User: An exposed loop phenylalanine marks this site on a putative restriction endonuclease domain-containing protein from Verrucomicrobiota. How does the minibinder meet it?

Target: MPVQTEHRFNVEEYYRMAETGILPPDARVELLDGKIIDMSPIGPFHGGITKRLIRLFSGLAEGRWMVSAQDPVRLGDYSEPQPDLMLLKPEPDDYTSRHPVAADVFLLIEIADTSLKLDRQQKLPAYARAGICEVWLLNLPAKAIEVYREPHFDSYGSKQLLRSGDKASPLAFPDAVIDVALLLKLAK

Starting binder: SKRIEKLIEYAAVAAGAILIYAPEPDYEKYGFTKEEIEEIVEEILTDPEIKKQGREAFRKWLESLGHTKYSDEYLDKILDNGLKVFKKFLESQ

Predicted complex (target, then binder):
């Protein structure tokens, strides 16, 4: 049998690799555009911001969204990433029968320290192609939130940069206001 | 021999492909008989020298897919799993 050249894995193949052990049970990976991408370990600052996001958005929800943290979203046959946080349309069974799809997502948040290049060059285009309407990229080195809106083909037509002193809210929920300085506050 | 080396390579890669893609094995397309495949699958499972050759063919194939930093021990475990599935397929023919 000839050696296969580079291949794009679809979601079915990806799950079979996990089921059969080709992906070890403790592998921290995600599927993006048919490629299996390693996820970096989560340090305490990244994890702390995730906890802040969970607390803040859960407190503001009033039944309007469900908070999903570090869980899959199915973007099509070749992409199933695990975003750091999502605000999802409420679902009666809490998504126990299926993973969320792009149409279920009000807001997707990626927290980036060392993964900024992957996020901008690979994940953002995949999110735009899937129709994710709003993405926040929390750029930890720059102490900023990059807000992407208006997906068009494989890019976003709108980009805002928010820093300390600014407020951030999802386009769908303008009253759900987050203080950027408090969200990104460093522990010194 | 060169034929035996190709048979080992085929069987190891086919075992891996079964685990990912669940294809029907195509050994006849490559000129191998069912009997040859049955024998080499059993030899890879039981003979340490043949298993080493199968493991390395399997490693190369996984690397060509953009994948792997597995220990020899873990690769042997995966390869054994795939070979056992392949063996069951052959028994169902």
């Amino acid at each position: 049998m000839p050696v296969q050249t580079e291949h794009r894995f679809n979601v079915e193949e990806y799950y079979r690799m996990a089921e059969t052990g080709i992906l070890p049970p403790d592998a921290r990976v995600e599927l993006l555009d048919g490629k299996i991408i390693d996820m970096s370990p989560i340090g305490p600052f990244h994890g702390g911001i995730t906890k802040r996001l969970i607390r803040l958005f859960s407190g503001l929800a009033e039944g309007r969204w469900m908070v999903s943290a570090q869980d899959p979203v199915r973007l099509g046959d070749y992409s199933e990433p695990q975003p750091d946080l999502m605000l999802l349309k409420p679902e009666p069974d809490d998504y126990t029968s299926r993973h969320p799809v792009a149409a279920d997502v009000f807001l997707l948040i990626e927290i980036a320290d060392t993964s900024l290049k992957l996020d901008r060059q690979q994940k953002l285009p995949a999110y735009a192609r899937a129709g994710i309407c709003e993405v926040w990229l929390l750029n930890l080195p720059a102490k900023a939130i990059e807000v992407y809106r208006e997906p068009h083909f494989d890019s976003y037509g709108s980009k805002q940069l928010l820093r300390s002193g600014d407020k951030a809210s999802p386009l769908a929920f303008p009253d759900a206001v987050i203080d950027v300085a408090l969200l990104l506050k460093l522990a010194k | 021999s060169k034929r035996i080396e190709k048979l080992i390579e085929y069987a190891a890669v086919a075992a891996g492909a079964i685990l990912i893609y669940a294809p029907e094995p195509d050994y006849e397309k490559y000129g191998f008989t069912k009997e040859e495949i049955e024998e080499i699958v059993e030899e890879i499972l039981t003979d340490p020298e043949i298993k080493k050759q199968g493991r390395e063919a399997f490693r190369k194939w996984l690397e060509s897919l953009g994948h792997t930093k597995y220990s020899d021990e873990y690769l042997d475990k995966i390869l054994d799993n795939g070979l056992k599935v392949f063996k069951k397929f052959l028994e169902s023919q």

Reply: Binder helices 1, 3 and 4 and a loop cover that residue, target F9, and its neighbors, including H7, M17 and I22. All structures and binding effects here are computed, so experiments might show otherwise. Each trial mutates the reference, the best binder so far.

User: What does E9I/L19Q/H67F do?

Reply: In helix 1, E9 has no lasting target contact and L19 touches target T20 and I22; loop residue H67 meets target F9, M17 and I36. Predicted affinity rises, making this the reference. F67 keeps histidine's partners and, like binder L62, gains target I22. Q19 trades that residue for a backbone hydrogen bond to target T20. Phenylalanine plausibly suits the nonpolar patch, though no mutation is isolated.

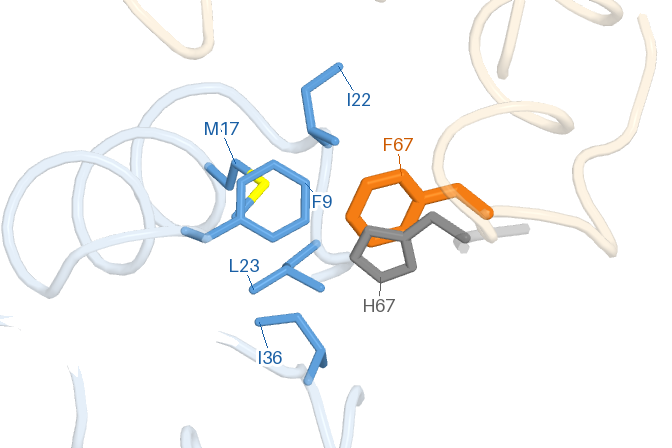
H67F beside target F9, M17, I22 and I36, with the old side chain gray, the new orange and target residues blue. Throughout, dashed lines are the polar contacts of just the one model drawn; the text counts only contacts that most of the models share.

User: And Y21L?

Reply: Y21, in helix 1, rests against target H7, F9 and E13. Predicted affinity falls sharply. L21 retains H7 and E13, but both it and binder I20 lose F9, suggesting that the aromatic ring helps seat this region.

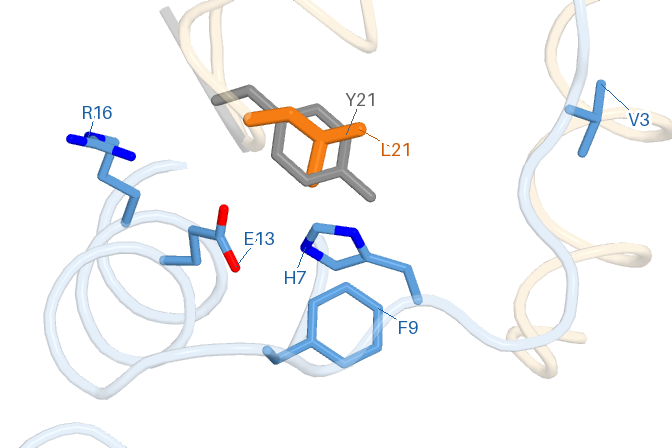
Y21L near target H7, F9 and E13.

User: What about A14R/D26I/S64Y?

Reply: A14 (helix 1), D26 (loop) and S64 (helix 3) lack persistent target contacts. The combination is predicted to destabilize the complex greatly. Y64 grazes target T5 and the binder shifts, losing backbone hydrogen bonds to target R16 and T20, and Y21's contact with target F9. The contacts don't reveal which mutation is responsible.

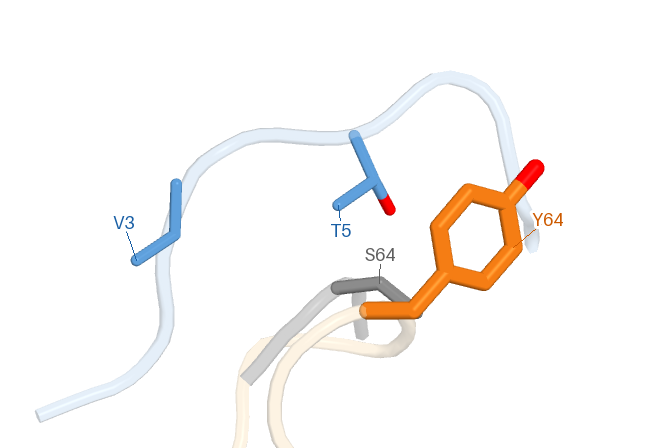
S64Y near target V3 and T5.

User: How does K60E fare?

Reply: K60, in helix 3, has no regular target partner. Predicted affinity is about unchanged, so the reference stays. E60 also finds no partner, which may explain the tolerance, although binder Q19 loses its hydrogen bond and L62 its target contact.

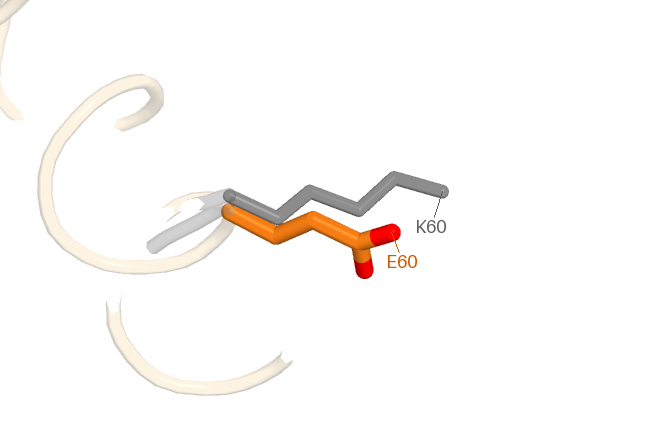
K60E, with no target residue close enough to draw.

User: And A22I?

Reply: The binder's loop residue A22 only brushes target R16. A large fall in predicted affinity follows. The isoleucine takes up target H7 and F9 while binder Y21 loses both, so the added bulk probably displaces the tyrosine.

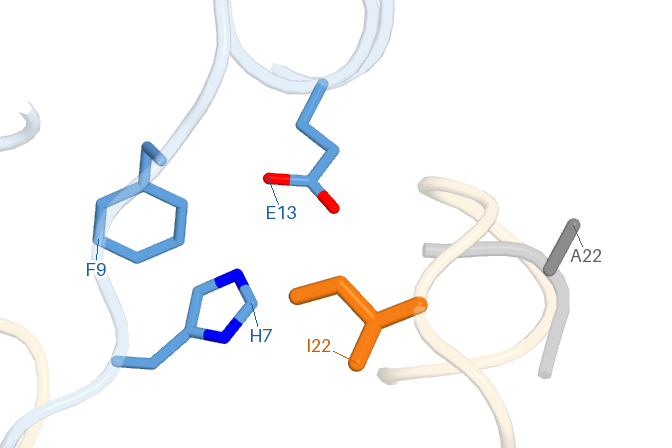
A22I near target H7, F9 and E13, with the old binder laid onto the new pose.

User: What happens with Q19T/D26I/S64W?

Reply: Q19 touches and hydrogen-bonds to target T20; D26 and S64 have no steady partners. Predicted affinity falls steeply. T19 keeps the contact without the bond, W64 skims target V3 and T5, and binder Y21 loses target F9. Both trials combining D26I with an aromatic at 64 fare badly, casting suspicion on those changes without separating them.

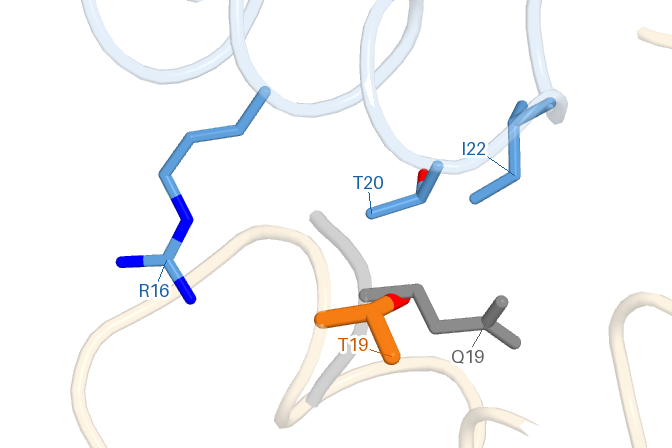
Q19T near target R16, T20 and I22.

User: And Y10W/P23A/Y74N?

Reply: Y10 (helix 1) and P23 (loop) make no sustained contact, whereas Y74 (helix 4) lies against target P24 and hydrogen-bonds to the target's G21 backbone. These mutations are predicted to destabilize the complex severely. W10 barely reaches target M1, and N74 loses both interactions. Asparagine is probably too short, though the other mutations may contribute.

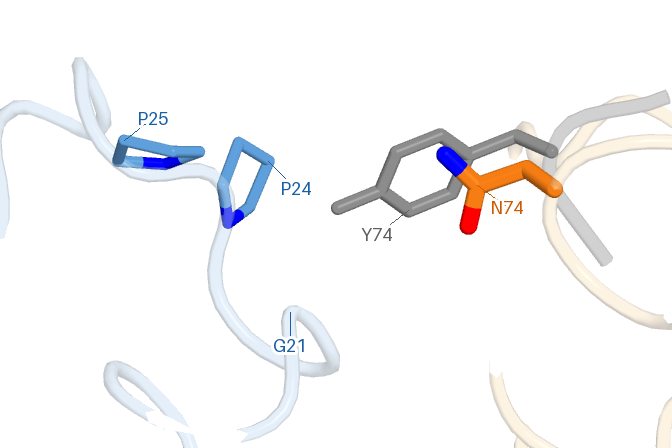
Y74N near target G21, P24 and P25.

User: What about Y21M/A22R/D26V?

Reply: Y21 contacts target H7, F9 and E13, A22 grazes target R16, and D26 has no steady partner. Predicted affinity falls. M21 loses F9, R22 holds no contact, and V26 brushes target P2. The missing ring is again a plausible cause, though not isolated here.

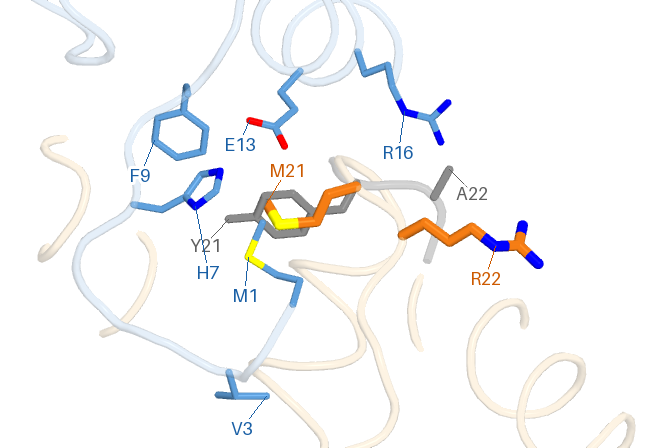
Y21M/A22R near target H7, F9, E13 and R16.

User: What does Q19L do?

Reply: Q19 sits against target T20, with a backbone hydrogen bond to it. With the starting leucine restored, predicted affinity rises, and this becomes the reference. L19 keeps both interactions and adds target I22, probably because a nonpolar side chain suits that isoleucine better than an amide does.

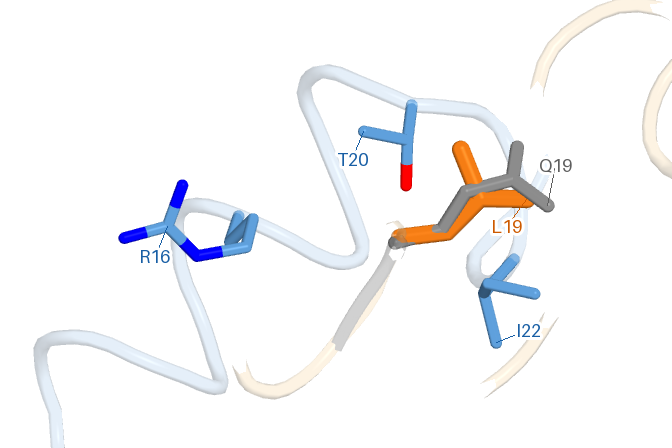
Q19L near target R16, T20 and I22.

User: And L65W?

Reply: L65, in helix 3, leans on target H7. Predicted affinity falls markedly. W65 meets target Q4 and F9 instead, while binder Y21 loses F9 and the hydrogen bond it makes to H7 in the reference. Binder L19's hydrogen bond also goes. The large indole seems to crowd the tyrosine.

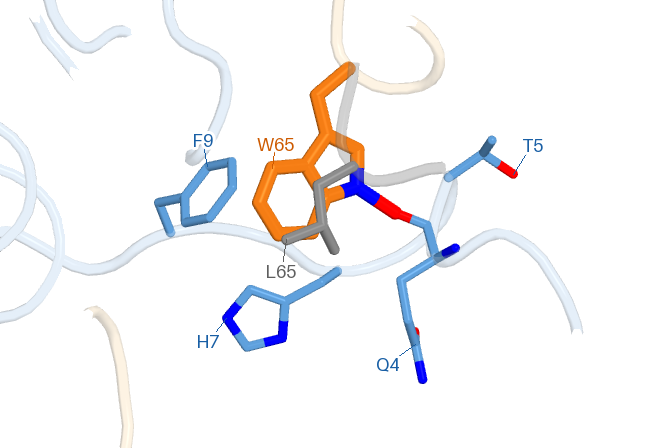
L65W near target Q4, H7 and F9.

User: How about Y21K/Y70R/N81H?

Reply: Y21 engages target H7, F9 and E13, loop residue Y70 hydrogen-bonds to the target's I22 backbone, and N81 (helix 4) grazes target T20. The set is predicted to destabilize the complex greatly. No reliable binding arrangement emerges, so new contacts are unknown; positive charges may be poor substitutes for the two rings.

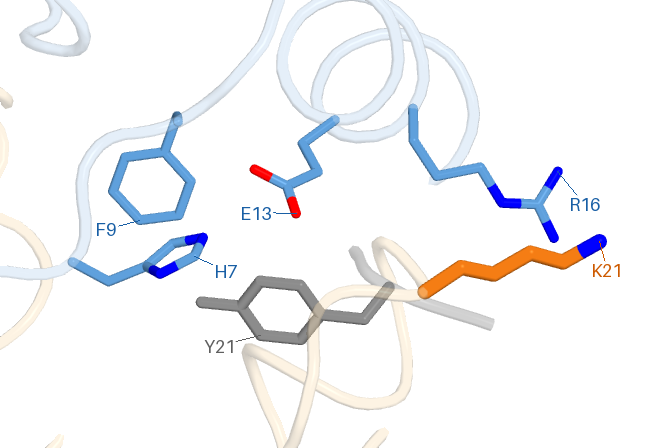
Y21K near target H7, F9, E13 and R16.

User: And L19Y?

Reply: L19 nestles against target T20 and I22. Here predicted affinity falls a long way, and the binder's placement becomes uncertain. Tyrosine may be too bulky for a spot that accommodates leucine and, less well, glutamine.

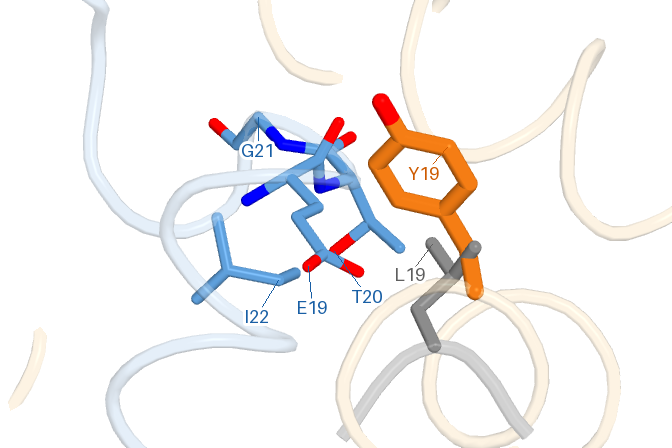
L19Y near target T20, G21 and I22, with the variant laid onto the earlier design's pose.

User: What happens with I18M?

Reply: I18, in helix 1, lightly touches target R16. Predicted affinity holds roughly level, and the reference is kept. M18 gains a backbone hydrogen bond to R16 as binder I20 loses its own, perhaps an even exchange.

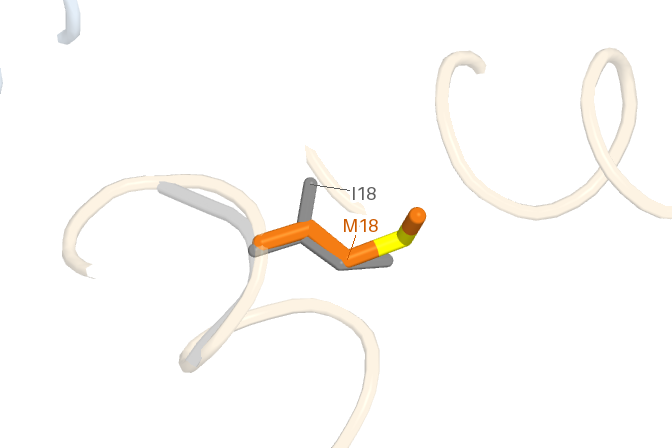
I18M, with no target residue near enough to draw.

User: And F67W/Y70Q/I78Y?

Reply: F67 covers target F9, M17, I22 and I36, Y70 bonds to the target's I22 backbone, and I78 (helix 4) meets target G21 and I22. Predicted affinity falls heavily, leaving no trustworthy structure to inspect. Enlarging two packed side chains may overfill the interface, but losing Y70 could also matter.

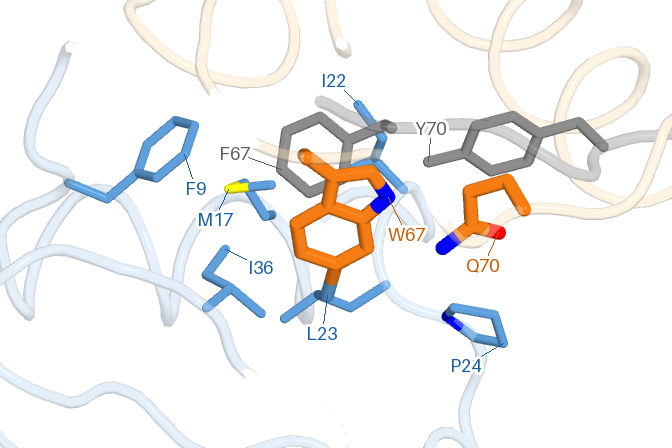
F67W/Y70Q near target F9, M17, I22, P24 and I36.

User: What about I20H/Y21H/N81S?

Reply: I20, in helix 1, contacts target F9, E13, M17 and I22, with a backbone hydrogen bond to R16. Y21 engages target H7, F9 and E13, and N81 skims target T20. This is predicted to destabilize the complex strongly. The binder cannot be placed with confidence; histidines may be too polar for this patch, though individual effects are unresolved.

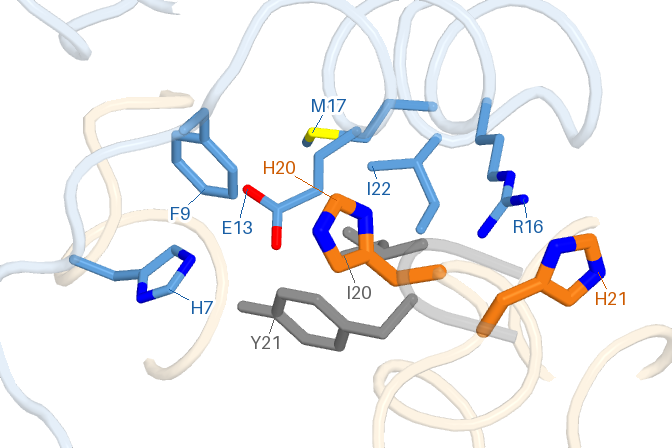
I20H/Y21H near target H7, F9, E13, M17 and I22.

User: Which design is best overall?

Reply: The one carrying E9I/H67F, whose predicted affinity is far above the start's. F67 is the likelier contributor, since binder I9 makes no lasting target contact, but the two are never tested apart.

Final binder: SKRIEKLIIYAAVAAGAILIYAPEPDYEKYGFTKEEIEEIVEEILTDPEIKKQGREAFRKWLESLGFTKYSDEYLDKILDNGLKVFKKFLESQ

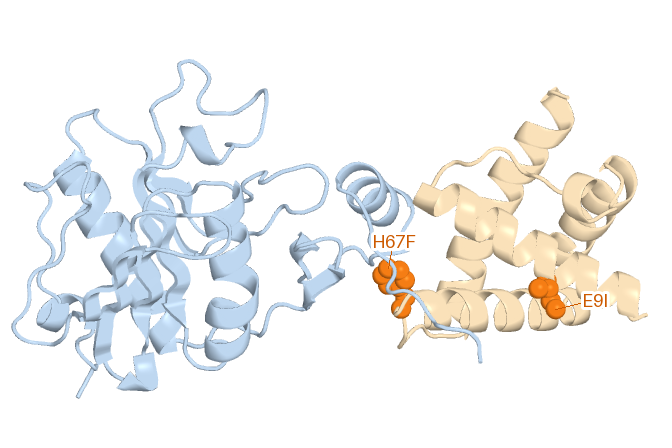
The final complex, target pale blue and binder pale orange, with side chains that differ from the start as orange spheres.

User: What does this target want from a binder?

Reply: The predictions favor nonpolar side chains of fitting size: binder I20 and F67 over target F9, M17 and I22, with binder L19, L62 and I78 gathered around that same isoleucine. They also favor tyrosines that supply hydrogen bonds: Y21 to target H7, with its ring against F9, and Y70 and Y74 to the target backbone at I22 and G21.

They disfavor extra bulk at binder positions 19, 22 and 65, and every tested replacement of Y21. Polar substitutes at 20, 70 and 74 and larger residues at 64, 67 and 78 also look risky, though that evidence comes only from combined mutations.